# Reading an antibody interface with a Streptomyces regulator

The target is a predicted transcriptional regulator from Streptomyces: MNARRSRSPGGLEREVIACLAAAGDPRTASEVQAELGDGLAYNTVLTALSRLYVKGVLQRSPRGRAFAYRLAGGGAVDAEAAVTAHRMRMLLEAGKDRTSVLARFVGSLDEETEILLRALLDESERQDKP

The starting binder is an antibody Fv: VH: QVQLVQSGAEVKKPGSSVKVSCKASGYIFAHYSIHWVRQAPGQGLEWMGEIILFMGKTDYNQRFKGRVTITADESTSTAYMELSSLRSEDTAVYYCARMGPDPGHDSPIWGQGTLVTVSS VL: DIVMTQTPLSLSVTPGQPASISCRSSQSLLDEDGYSALHWYLQKPGQSPQLLIYEASNRASGVPDRFSGSGSGTDFTLKISRVEAEDVGVYYCMQSLEDPYTFGQGTKLEIK

Folding the sequences together gives this model.
Amino acid sequence: MNARRSRSPGGLEREVIACLAAAGDPRTASEVQAELGDGLAYNTVLTALSRLYVKGVLQRSPRGRAFAYRLAGGGAVDAEAAVTAHRMRMLLEAGKDRTSVLARFVGSLDEETEILLRALLDESERQDKP
Amino acid sequence: QVQLVQSGAEVKKPGSSVKVSCKASGYIFAHYSIHWVRQAPGQGLEWMGEIILFMGKTDYNQRFKGRVTITADESTSTAYMELSSLRSEDTAVYYCARMGPDPGHDSPIWGQGTLVTVSS
Amino acid sequence: DIVMTQTPLSLSVTPGQPASISCRSSQSLLDEDGYSALHWYLQKPGQSPQLLIYEASNRASGVPDRFSGSGSGTDFTLKISRVEAEDVGVYYCMQSLEDPYTFGQGTKLEIK
């Protein structure tokens, strides 16, 4: 099993996003599988597409017996940012000491990034009120 | 809106078979898998198998292989689970559930459950 | 088959207090993209199971934020920050990495 592990976590999702961005039109799981190449099982590709859909990165529509998928909007750059943000949340939640991880992360930021983070947190708080 | 409605309770004798139906509405039936899960009285949940409609495949929990048959009728949007050679330990509530290829990726919807009682 | 072991099997909690349920798998539940194929369900008395948490840490739609999931690999935790009366029922962890899908034994949560 070890010799076939060539992708980092999230690597398949990024390849799927790149594939859909390059296509410019909706694609089924089997069309994405064909584009990404041999060695990928159909269910592996379908799982990646489904995850990206649940995250809101992709839209889908019926096409015969299958769904066809496309980027929800914002293009590949916004899609990759959403995947990256999701991965950051998973890393934070996988550990047992979230406070320590956050403290170290924040302590490592340069001043420009810290100012940006503060602004984003302030904006998020204003938008939470119904 | 999106619903799975199962057939009514059944009382069966040992050695017979039962066929539980699960009618889907509010979505395109062929796009999703249907799973079957049972729960004996006072016990936990046990996965029995699935039908993956968009791939035309069934997968079974090996402990039920040979006794469980999962089928579907796309024209009526209805999945079926048939359990043969019934024994008293097969007394349980049987659930159908809609899921994608991996539970938790789409909104799962469960049927109301069907009580099957096996007694002599 | 992947064995899922929950602890405790029964939990009695005073309203407003936290609760924590552990689930351990006999092998890693990480898939090729690093997601944990681990999900939490609640079965309220007389009802069908309902999804609470998917892929270890994602709350299902409509689930209050007092529910949180954490963990990766083989060790997972469901936490309820402040238990309410409507939280009564049996909590199950489930793995979807490999067939057959398997559930933990369940944890019965009761209110004192």
């Amino acid at each position: 099993m070890n010799a076939r592990r060539s992708r980092s976590p999230g690597g398949l999702e990024r390849e799927v996003i790149a594939c859909l961005a390059a296509a410019g039109d909706p694609r089924t799981a089997s069309e994405v599988q064909a584009e990404l190449g041999d060695g990928l099982a159909y269910n592996t590709v379908l799982t990646a597409l489904s995850r990206l859909y649940v995250k809101g990165v992709l839209q889908r529509s019926p096409r015969g017996r299958a769904f066809a998928y496309r980027l929800a909007g914002g293009g590949a750059v916004d899609a990759e940012a959403a995947v990256t943000a999701h991965r950051m949340r998973m890393l934070l939640e996988a550990g047992k000491d979230r406070t320590s991880v956050l403290a170290r992360f924040v302590g490592s930021l340069d001043e420009e990034t810290e100012i940006l983070l503060r602004a984003l947190l302030d904006e998020s708080e204003r938008q939470d009120k119904p | 809106q999106v619903q799975l409605v199962q057939s009514g309770a059944e009382v069966k004798k040992p050695g017979s078979s039962v066929k539980v139906s699960c009618k889907a509405s509010g979505y395109i039936f062929a796009h999703y898998s249907i799973h079957w899960v049972r729960q004996a009285p006072g016990q936990g949940l046990e996965w029995m198998g699935e039908i993956i409609l968009f791939m035309g495949k069934t997968d079974y929990n090996q402990r039920f292989k040979g006794r469980v048959t999962i089928t579907a009728d796309e024209s009526t949007s209805t999945a079926y689970m048939e359990l043969s050679s019934l024994r008293s330990e097969d007394t349980a509530v049987y659930y159908c559930a809609r899921m994608g290829p991996d539970p938790g990726h789409d909104s799962p919807i469960w049927g109301q459950g069907t009580l099957v009682t096996v007694s002599s | 088959d992947i064995v899922m072991t929950q602890t405790p099997l029964s939990l009695s909690v005073t309203p407003g207090q936290p609760a924590s349920i552990s689930c351990r798998s006999s092998q890693s539940l990480l898939d090729e993209d690093g997601y944990s194929a681990l999900h939490w369900y609640l079965q309220k008395p007389g009802q069908s199971p309902q999804l609470l948490i998917y892929e270890a840490s994602n709350r299902a739609s409509g689930v209050p934020d007092r529910f949180s999931g954490s963990g990766s690999g083989t060790d997972f935790t469901l936490k309820i920050s402040r238990v309410e009366a409507e939280d009564v029922g049996v909590y199950y962890c489930m793995q979807s990495l490999e067939d057959p899908y398997t559930f933990g034994q369940g944890t019965k949560l009761e209110i004192k």

The site spans the target's N-terminal loop and the helix beginning at Gly11, helical surfaces around Ser30 and from Tyr42 to Lys55, and the strands and turn from Arg60 to Phe67. Binder residues are marked HC (heavy chain) or LC (light chain), and numbering is sequential along each chain. All structures and effects on binding are computed, and none has been tested by experiment.

Each mutant is compared with the parent sequence, meaning the best design so far. Its edits carry forward only if it improves on that parent.

## HC leucine 53 to tyrosine

HC Leu53 lies in CDR-H2. The starting binder cannot be placed reliably on the target, so its contacts are unknown. Does tyrosine here improve the fit?

No, predicted binding worsens. The mutant's placement is also uncertain, leaving no contacts to explain why.

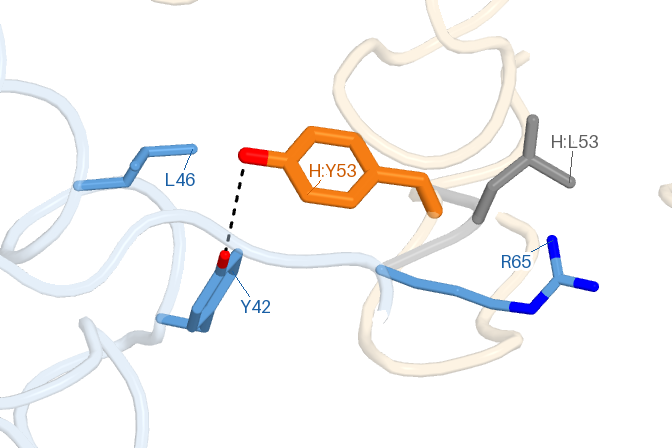
HC leucine 53 to tyrosine near target Tyr42, Leu46 and Arg65, with the parent overlaid on the mutant's pose (old side chain gray, new orange, target blue). In every panel, a dashed line is a polar contact in that particular model; a bond that most other predictions lack is treated as absent in the text.

## LC tyrosine 35 to glutamine and LC glutamate 55 to aspartate

These residues sit in CDR-L1 and CDR-L2, with no established partners. Which direction does binding move when the first loses its ring and the second is shortened?

Downward, by prediction. No dependable pose emerges, and the effects of the two edits cannot be separated.

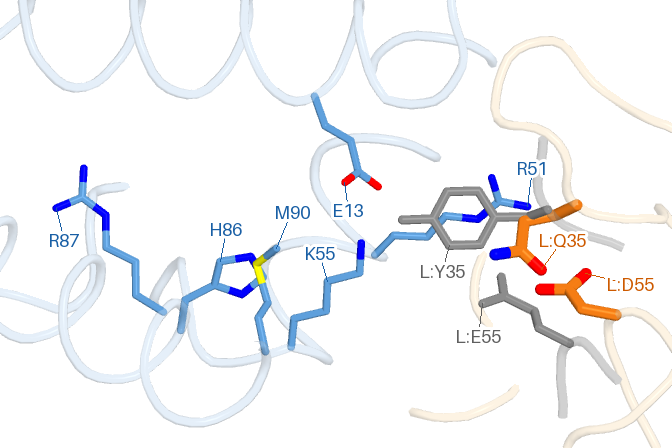
LC tyrosine 35 to glutamine and LC glutamate 55 to aspartate, with target Glu13, Arg51, Lys55 and Met90.

## HC methionine 55 to glutamate

HC Met55 is another CDR-H2 residue of unknown contacts. If I introduce glutamate, does binding go down?

No, predicted binding holds about steady, so methionine stays. HC Glu55 hydrogen-bonds to target Ser30 and Tyr42 and rests against that tyrosine, but these contacts bring no clear advantage.

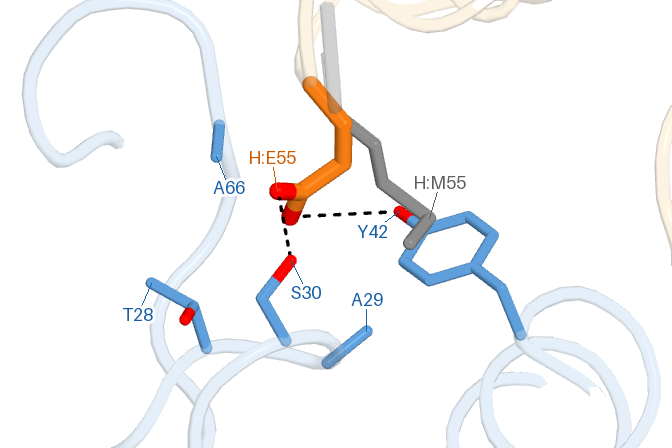
HC methionine 55 to glutamate near target Ser30, Tyr42 and Ala66, with the parent overlaid on the mutant's pose.

## LC aspartate 33 to leucine

LC Asp33, in CDR-L1, has no assignable partners in the starting model. Does a hydrophobic side chain of similar shape improve complementarity?

No, computed binding worsens. The carboxylate may be useful, though neither model is certain enough to show how.

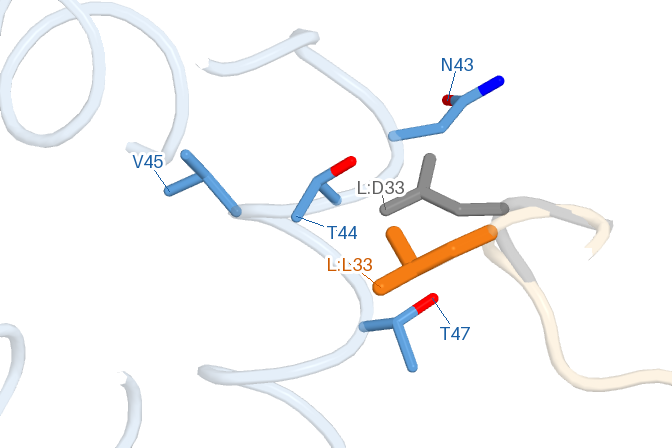
LC aspartate 33 to leucine near target Asn43, Thr44, Val45 and Thr47, with the parent overlaid on the mutant's pose.

## HC proline 103 to serine

HC Pro103 sits in CDR-H3, its contacts likewise unresolved. Which way does binding move with serine?

Upward, in the prediction, and this mutant becomes the parent sequence. HC Ser103 makes no consistent contact with the target, so the benefit is probably indirect. Proline restricts the backbone, and replacing it may let the loop take a more suitable shape.

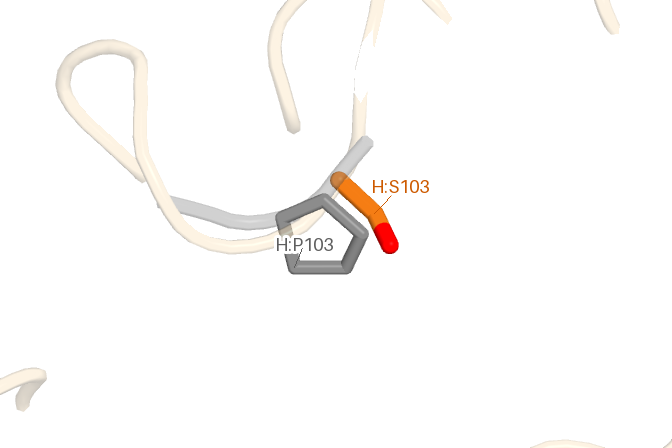
HC proline 103 to serine, with no target residue near enough to draw.

## LC glutamate 32 to lysine and LC tyrosine 35 to lysine

LC Glu32 only grazes target Arg4, Ser8 and Thr44. LC Tyr35 hydrogen-bonds to target Glu13 and Lys55 and lies against Glu13, Arg51 and Met90. If I put lysine at both positions, does binding go down?

Yes, predicted binding drops sharply, and the binder no longer has a reliable pose. Losing the tyrosine's contacts and adding positive charge near basic target residues are both plausible causes.

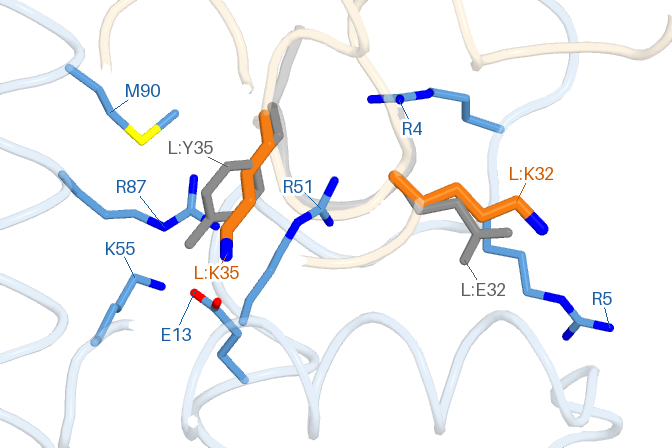
LC glutamate 32 and tyrosine 35 to lysine, overlaid on the parent's pose near target Arg4, Glu13, Arg51 and Lys55.

## HC phenylalanine 54 to glutamate

In CDR-H2, HC Phe54 presses against target Tyr42 and Leu46. Does trading its ring for a carboxylate improve complementarity?

Yes, modeled binding improves, and HC Glu54 joins the parent sequence. It hydrogen-bonds to target Ser30 and Tyr42, touches Tyr42 and Ala66, and bonds through its backbone to Arg65. Elsewhere, HC Ala30, HC Ile52 and LC Asp33 gain contact with target Arg65, Tyr42 and Glu13, respectively. The likely advantage is that a carboxylate can accept hydrogen bonds from two hydroxyls where a phenyl ring offers mainly packing.

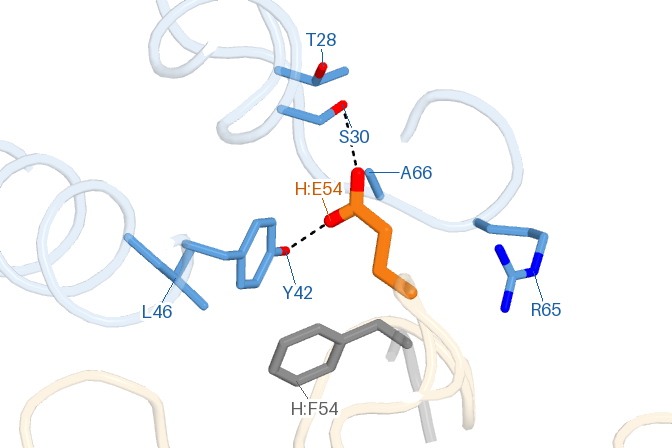
HC phenylalanine 54 to glutamate, with target Ser30, Tyr42, Leu46, Arg65 and Ala66.

## LC aspartate 99 to threonine

LC Asp99, in CDR-L3, has no lasting contact with the target. Which direction does binding move with threonine?

Nowhere; the prediction stays roughly flat and aspartate remains. Threonine also finds no partner, which probably explains the indifference.

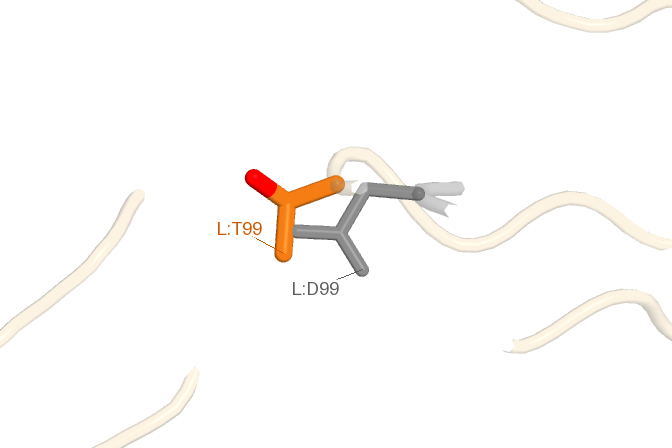
LC aspartate 99 to threonine, with no target residue close enough to show.

## HC glutamate 54 to leucine and LC glutamate 32 to aspartate

HC Glu54 bonds to target Ser30 and Tyr42, while LC Glu32 now forms a salt bridge with target Arg7. If I introduce leucine and aspartate, does binding go down?

Yes, it is predicted to drop. HC Leu54 touches target Arg65 and Ala66 without hydrogen bonds, and LC Asp32 merely brushes target Ser8 and Pro9. HC His31, HC Tyr32 and LC Asp33 also lose contacts. Leucine cannot pair with hydroxyls, and aspartate may be too short to reach the arginine, so either edit could be responsible.

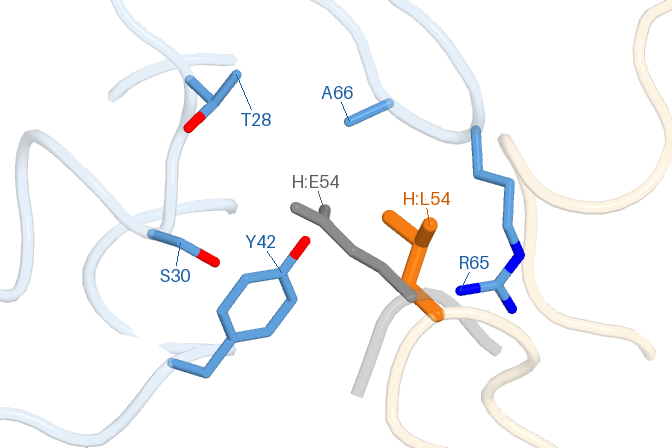
HC glutamate 54 to leucine, with target Ser30, Tyr42, Arg65 and Ala66.

## HC alanine 30 to threonine and HC methionine 55 to glutamine

HC Ala30, in CDR-H1, rests against target Arg65, and HC Met55 against target Tyr42. Do two polar replacements improve the fit?

Yes, predicted binding improves, and both enter the parent sequence. Each keeps its predecessor's packing. HC Thr30 adds a hydrogen bond to the backbone of target Arg65, and HC Gln55 bonds to target Ser30 and Gln33, although LC Asp33 loses a bond to the backbone of target Gly10.

The added bonds probably help, but neither edit can take sole credit. Glutamate at HC 55 also formed hydrogen bonds in an earlier background, without clear benefit.

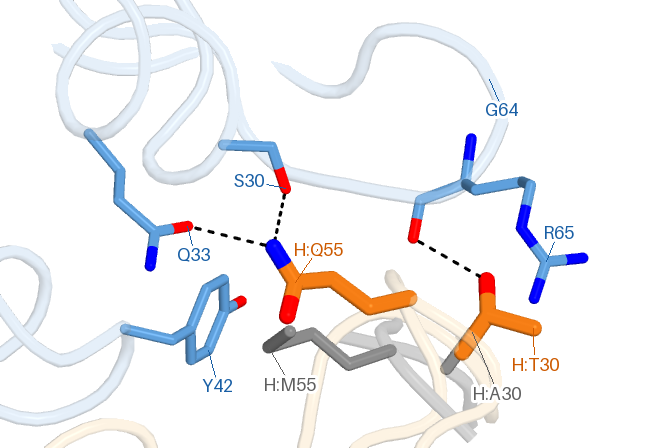
HC alanine 30 to threonine and HC methionine 55 to glutamine, with target Ser30, Gln33, Tyr42, Gly64 and Arg65.

## HC glutamine 55 to arginine

HC Gln55 links target Ser30 and Gln33 while leaning on Tyr42. Which way does binding move with a longer, positive side chain?

Downward, according to the model. HC Arg55 still touches target Tyr42 but makes neither hydrogen bond. Arginine seems a poor geometric match for those partners, and a new contact between HC Glu54 and target Arg65 does not compensate.

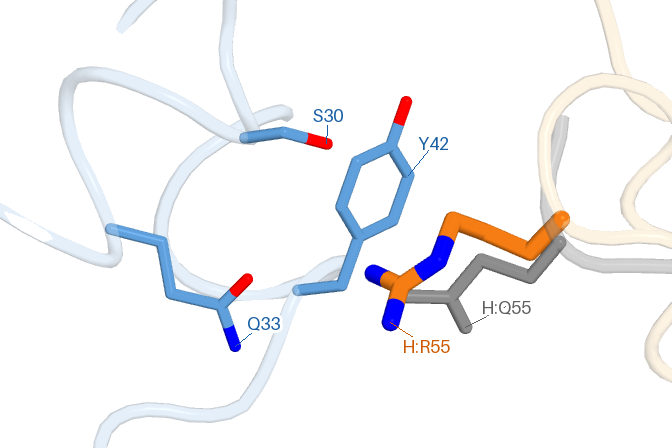
HC glutamine 55 to arginine near target Ser30, Gln33 and Tyr42, with the parent overlaid on the mutant's pose.

## HC leucine 53 to tryptophan and LC glutamate 55 to tyrosine

The backbone of HC Leu53 hydrogen-bonds to target Arg65, and LC Glu55 forms a salt bridge with target Arg51. If I make both aromatic, does binding go down?

Yes, predicted binding falls steeply. HC Trp53 scarcely reaches target Arg65. LC Tyr55 touches and hydrogen-bonds to target Arg51 but offers no opposing charge. HC Glu54 gains contacts with target Ser30 yet loses its backbone bond to Arg65, and LC Tyr35 lets go of target Glu13. The added bulk may disturb both ends of the interface, though each edit's share is unknown.

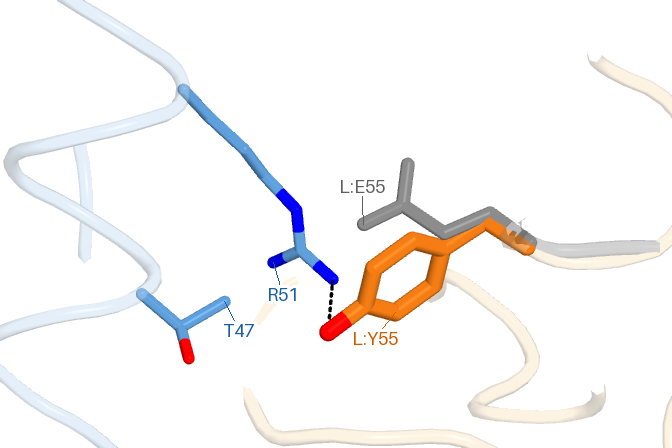
LC glutamate 55 to tyrosine near target Thr47 and Arg51, with the parent overlaid on the mutant's pose.

## LC aspartate 33 to tryptophan

LC Asp33 hydrogen-bonds to the backbone of target Gly11, Leu12 and Glu13 and shares a backbone bond with Gly10. It also sits near the negative charge of target Glu13. Does a large, neutral ring improve complementarity?

No, computed binding is far worse. LC Trp33 lies against target Leu12, Glu13, Val16, Thr44 and Ala48 and bonds to the Thr44 backbone, but the original hydrogen bonds vanish. LC Glu32 loses its salt bridge to target Arg7, and LC Tyr35 its hold on target Glu13. A helix's first turn exposes backbone NH groups, and aspartate probably caps them in a way that extra packing cannot replace.

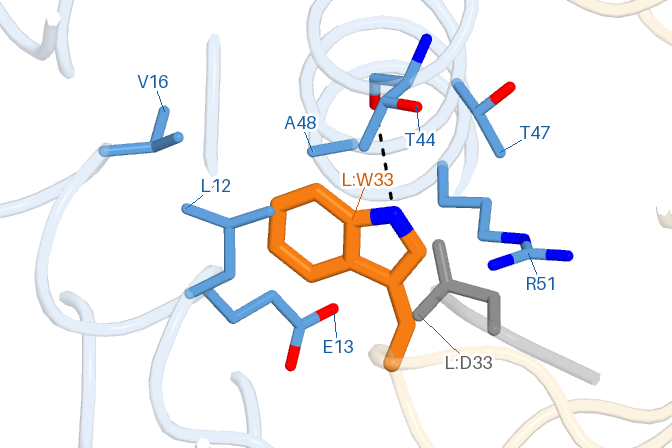
LC aspartate 33 to tryptophan, with target Leu12, Glu13, Val16, Thr44 and Ala48.

## HC glutamine 55 to methionine and LC tyrosine 35 to lysine

HC Gln55 bonds to target Ser30 and Gln33. LC Tyr35 bonds to target Glu13 and Lys55 and touches Arg51. Which direction does binding move with methionine and lysine?

Far downward, by prediction, with no trustworthy pose. Methionine was compatible with a defined pose in earlier parents, whereas both mutants carrying LC Lys35 lose theirs. That casts suspicion on the lysine, although neither mutant isolates it.

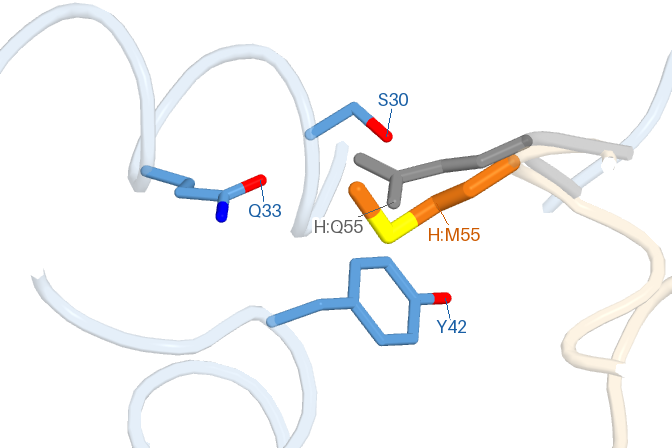
HC glutamine 55 to methionine, overlaid on the parent's pose near target Ser30, Gln33 and Tyr42.

## HC threonine 30 to histidine

HC Thr30 touches target Arg65 and hydrogen-bonds to its backbone. If I introduce histidine, does binding go down?

Yes, modeled binding drops greatly. HC His30 keeps the contact but not the bond. HC His31 also loses its bond to the backbone of target Gly64, and HC Gln55 its bonds to target Ser30 and Gln33. HC Ile28 and LC Asp33 gain contacts with target Pro62 and Gly10, respectively. The larger ring probably shifts the heavy-chain loops out of register.

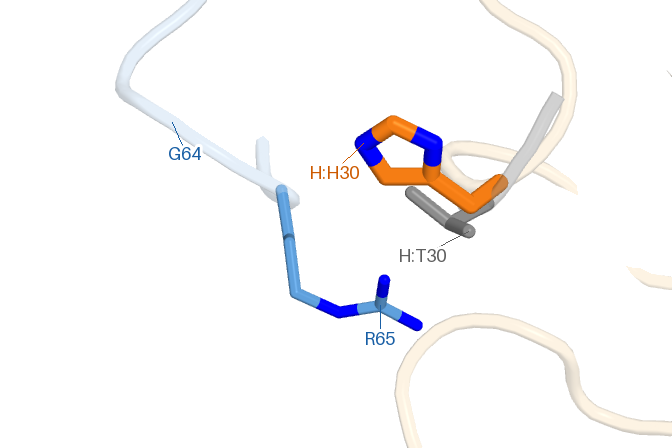
HC threonine 30 to histidine near target Gly64 and Arg65, with the parent overlaid on the mutant's pose.

## LC aspartate 33 to arginine

LC Asp33 holds the backbone at the start of the target helix, close to the like-charged target Glu13. Does reversing its charge improve complementarity?

No, predicted binding worsens severely, and the binder's placement becomes uncertain. Arginine's side chain cannot accept hydrogen bonds from backbone NH groups. Together with the leucine and tryptophan mutants, this suggests that capping the helix matters more than relieving the repulsion.

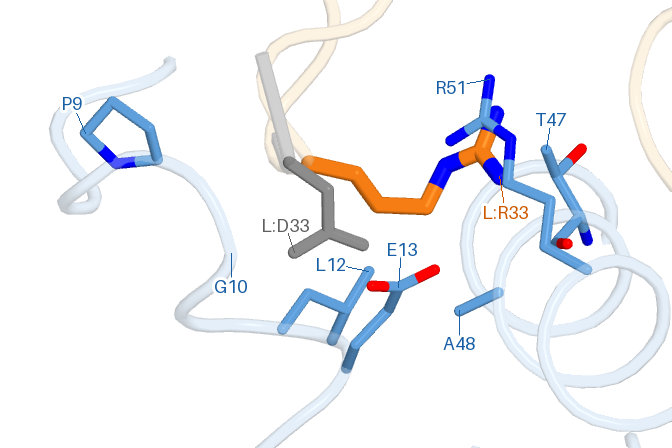
LC aspartate 33 to arginine, overlaid on the parent's pose near target Gly10, Leu12, Glu13 and Arg51.

## LC leucine 97 to glutamine

LC Leu97, in CDR-L3, does not consistently touch the target. Which way does binding move with glutamine?

Nowhere much; the prediction is about level and leucine stays. Glutamine likewise has no steady partner. LC Asp33 loses its backbone bond with target Gly10, apparently at little cost.

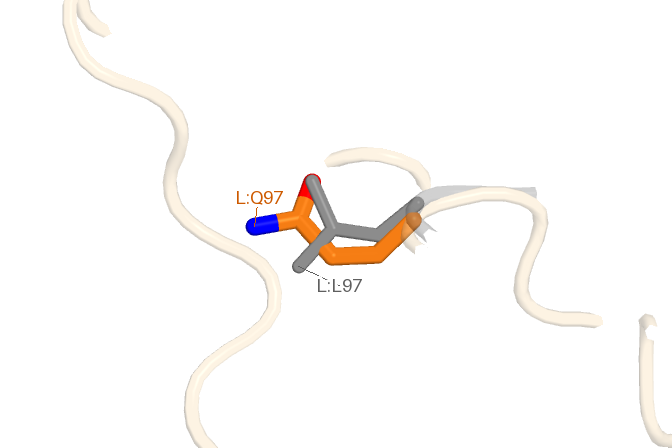
LC leucine 97 to glutamine, with the parent overlaid on the mutant's pose and no target residue near enough to draw.

## What this target wants from a binder

The best design of the series carries four heavy-chain edits: alanine 30 to threonine, phenylalanine 54 to glutamate, methionine 55 to glutamine and proline 103 to serine. Its predicted binding is far better than the starting binder's, and its interface is modeled with moderate confidence.

Its sequence is: VH: QVQLVQSGAEVKKPGSSVKVSCKASGYIFTHYSIHWVRQAPGQGLEWMGEIILEQGKTDYNQRFKGRVTITADESTSTAYMELSSLRSEDTAVYYCARMGPDSGHDSPIWGQGTLVTVSS VL: DIVMTQTPLSLSVTPGQPASISCRSSQSLLDEDGYSALHWYLQKPGQSPQLLIYEASNRASGVPDRFSGSGSGTDFTLKISRVEAEDVGVYYCMQSLEDPYTFGQGTKLEIK

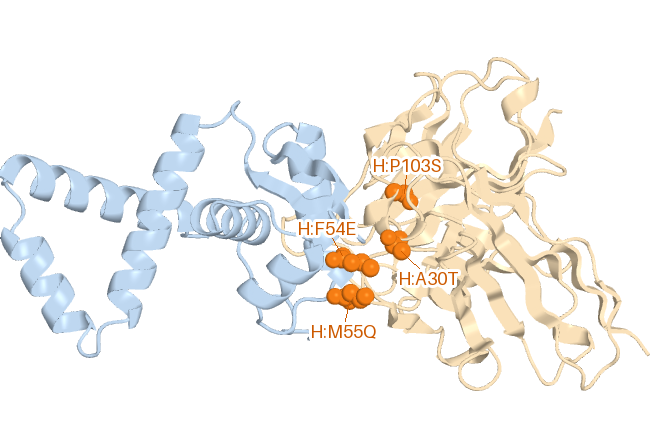
The whole final complex, with the target pale blue, the binder pale orange and side chains that differ from the start as orange spheres.

On the heavy chain, the predictions favor polar side chains that both pack and hydrogen-bond. Glutamate suits HC 54, facing target Ser30 and Tyr42, and glutamine suits HC 55, facing target Ser30 and Gln33. A small hydroxyl-bearing residue at HC 30 works beside HC His31 to hold the target backbone around Arg65. Serine is preferred to proline at HC 103 despite having no steady contact.

On the light chain, they favor aspartate at LC 33 to cap the target helix and tyrosine at LC 35 to link target Glu13 and Lys55. Acidic residues meet the target's arginines, with LC Glu32 at Arg7 and LC Asp31 and LC Glu55 at Arg51. Support for the tyrosine and these salt bridges comes only from modeled contacts and paired edits.

The predictions disfavor hydrophobic or positive residues at LC 33, hydrophobic ones at HC 54, histidine at HC 30, arginine at HC 55, aromatic rings at HC 53 and added lysines in CDR-L1. The edits at LC 97 and LC 99, which lack steady target partners, make little predicted difference.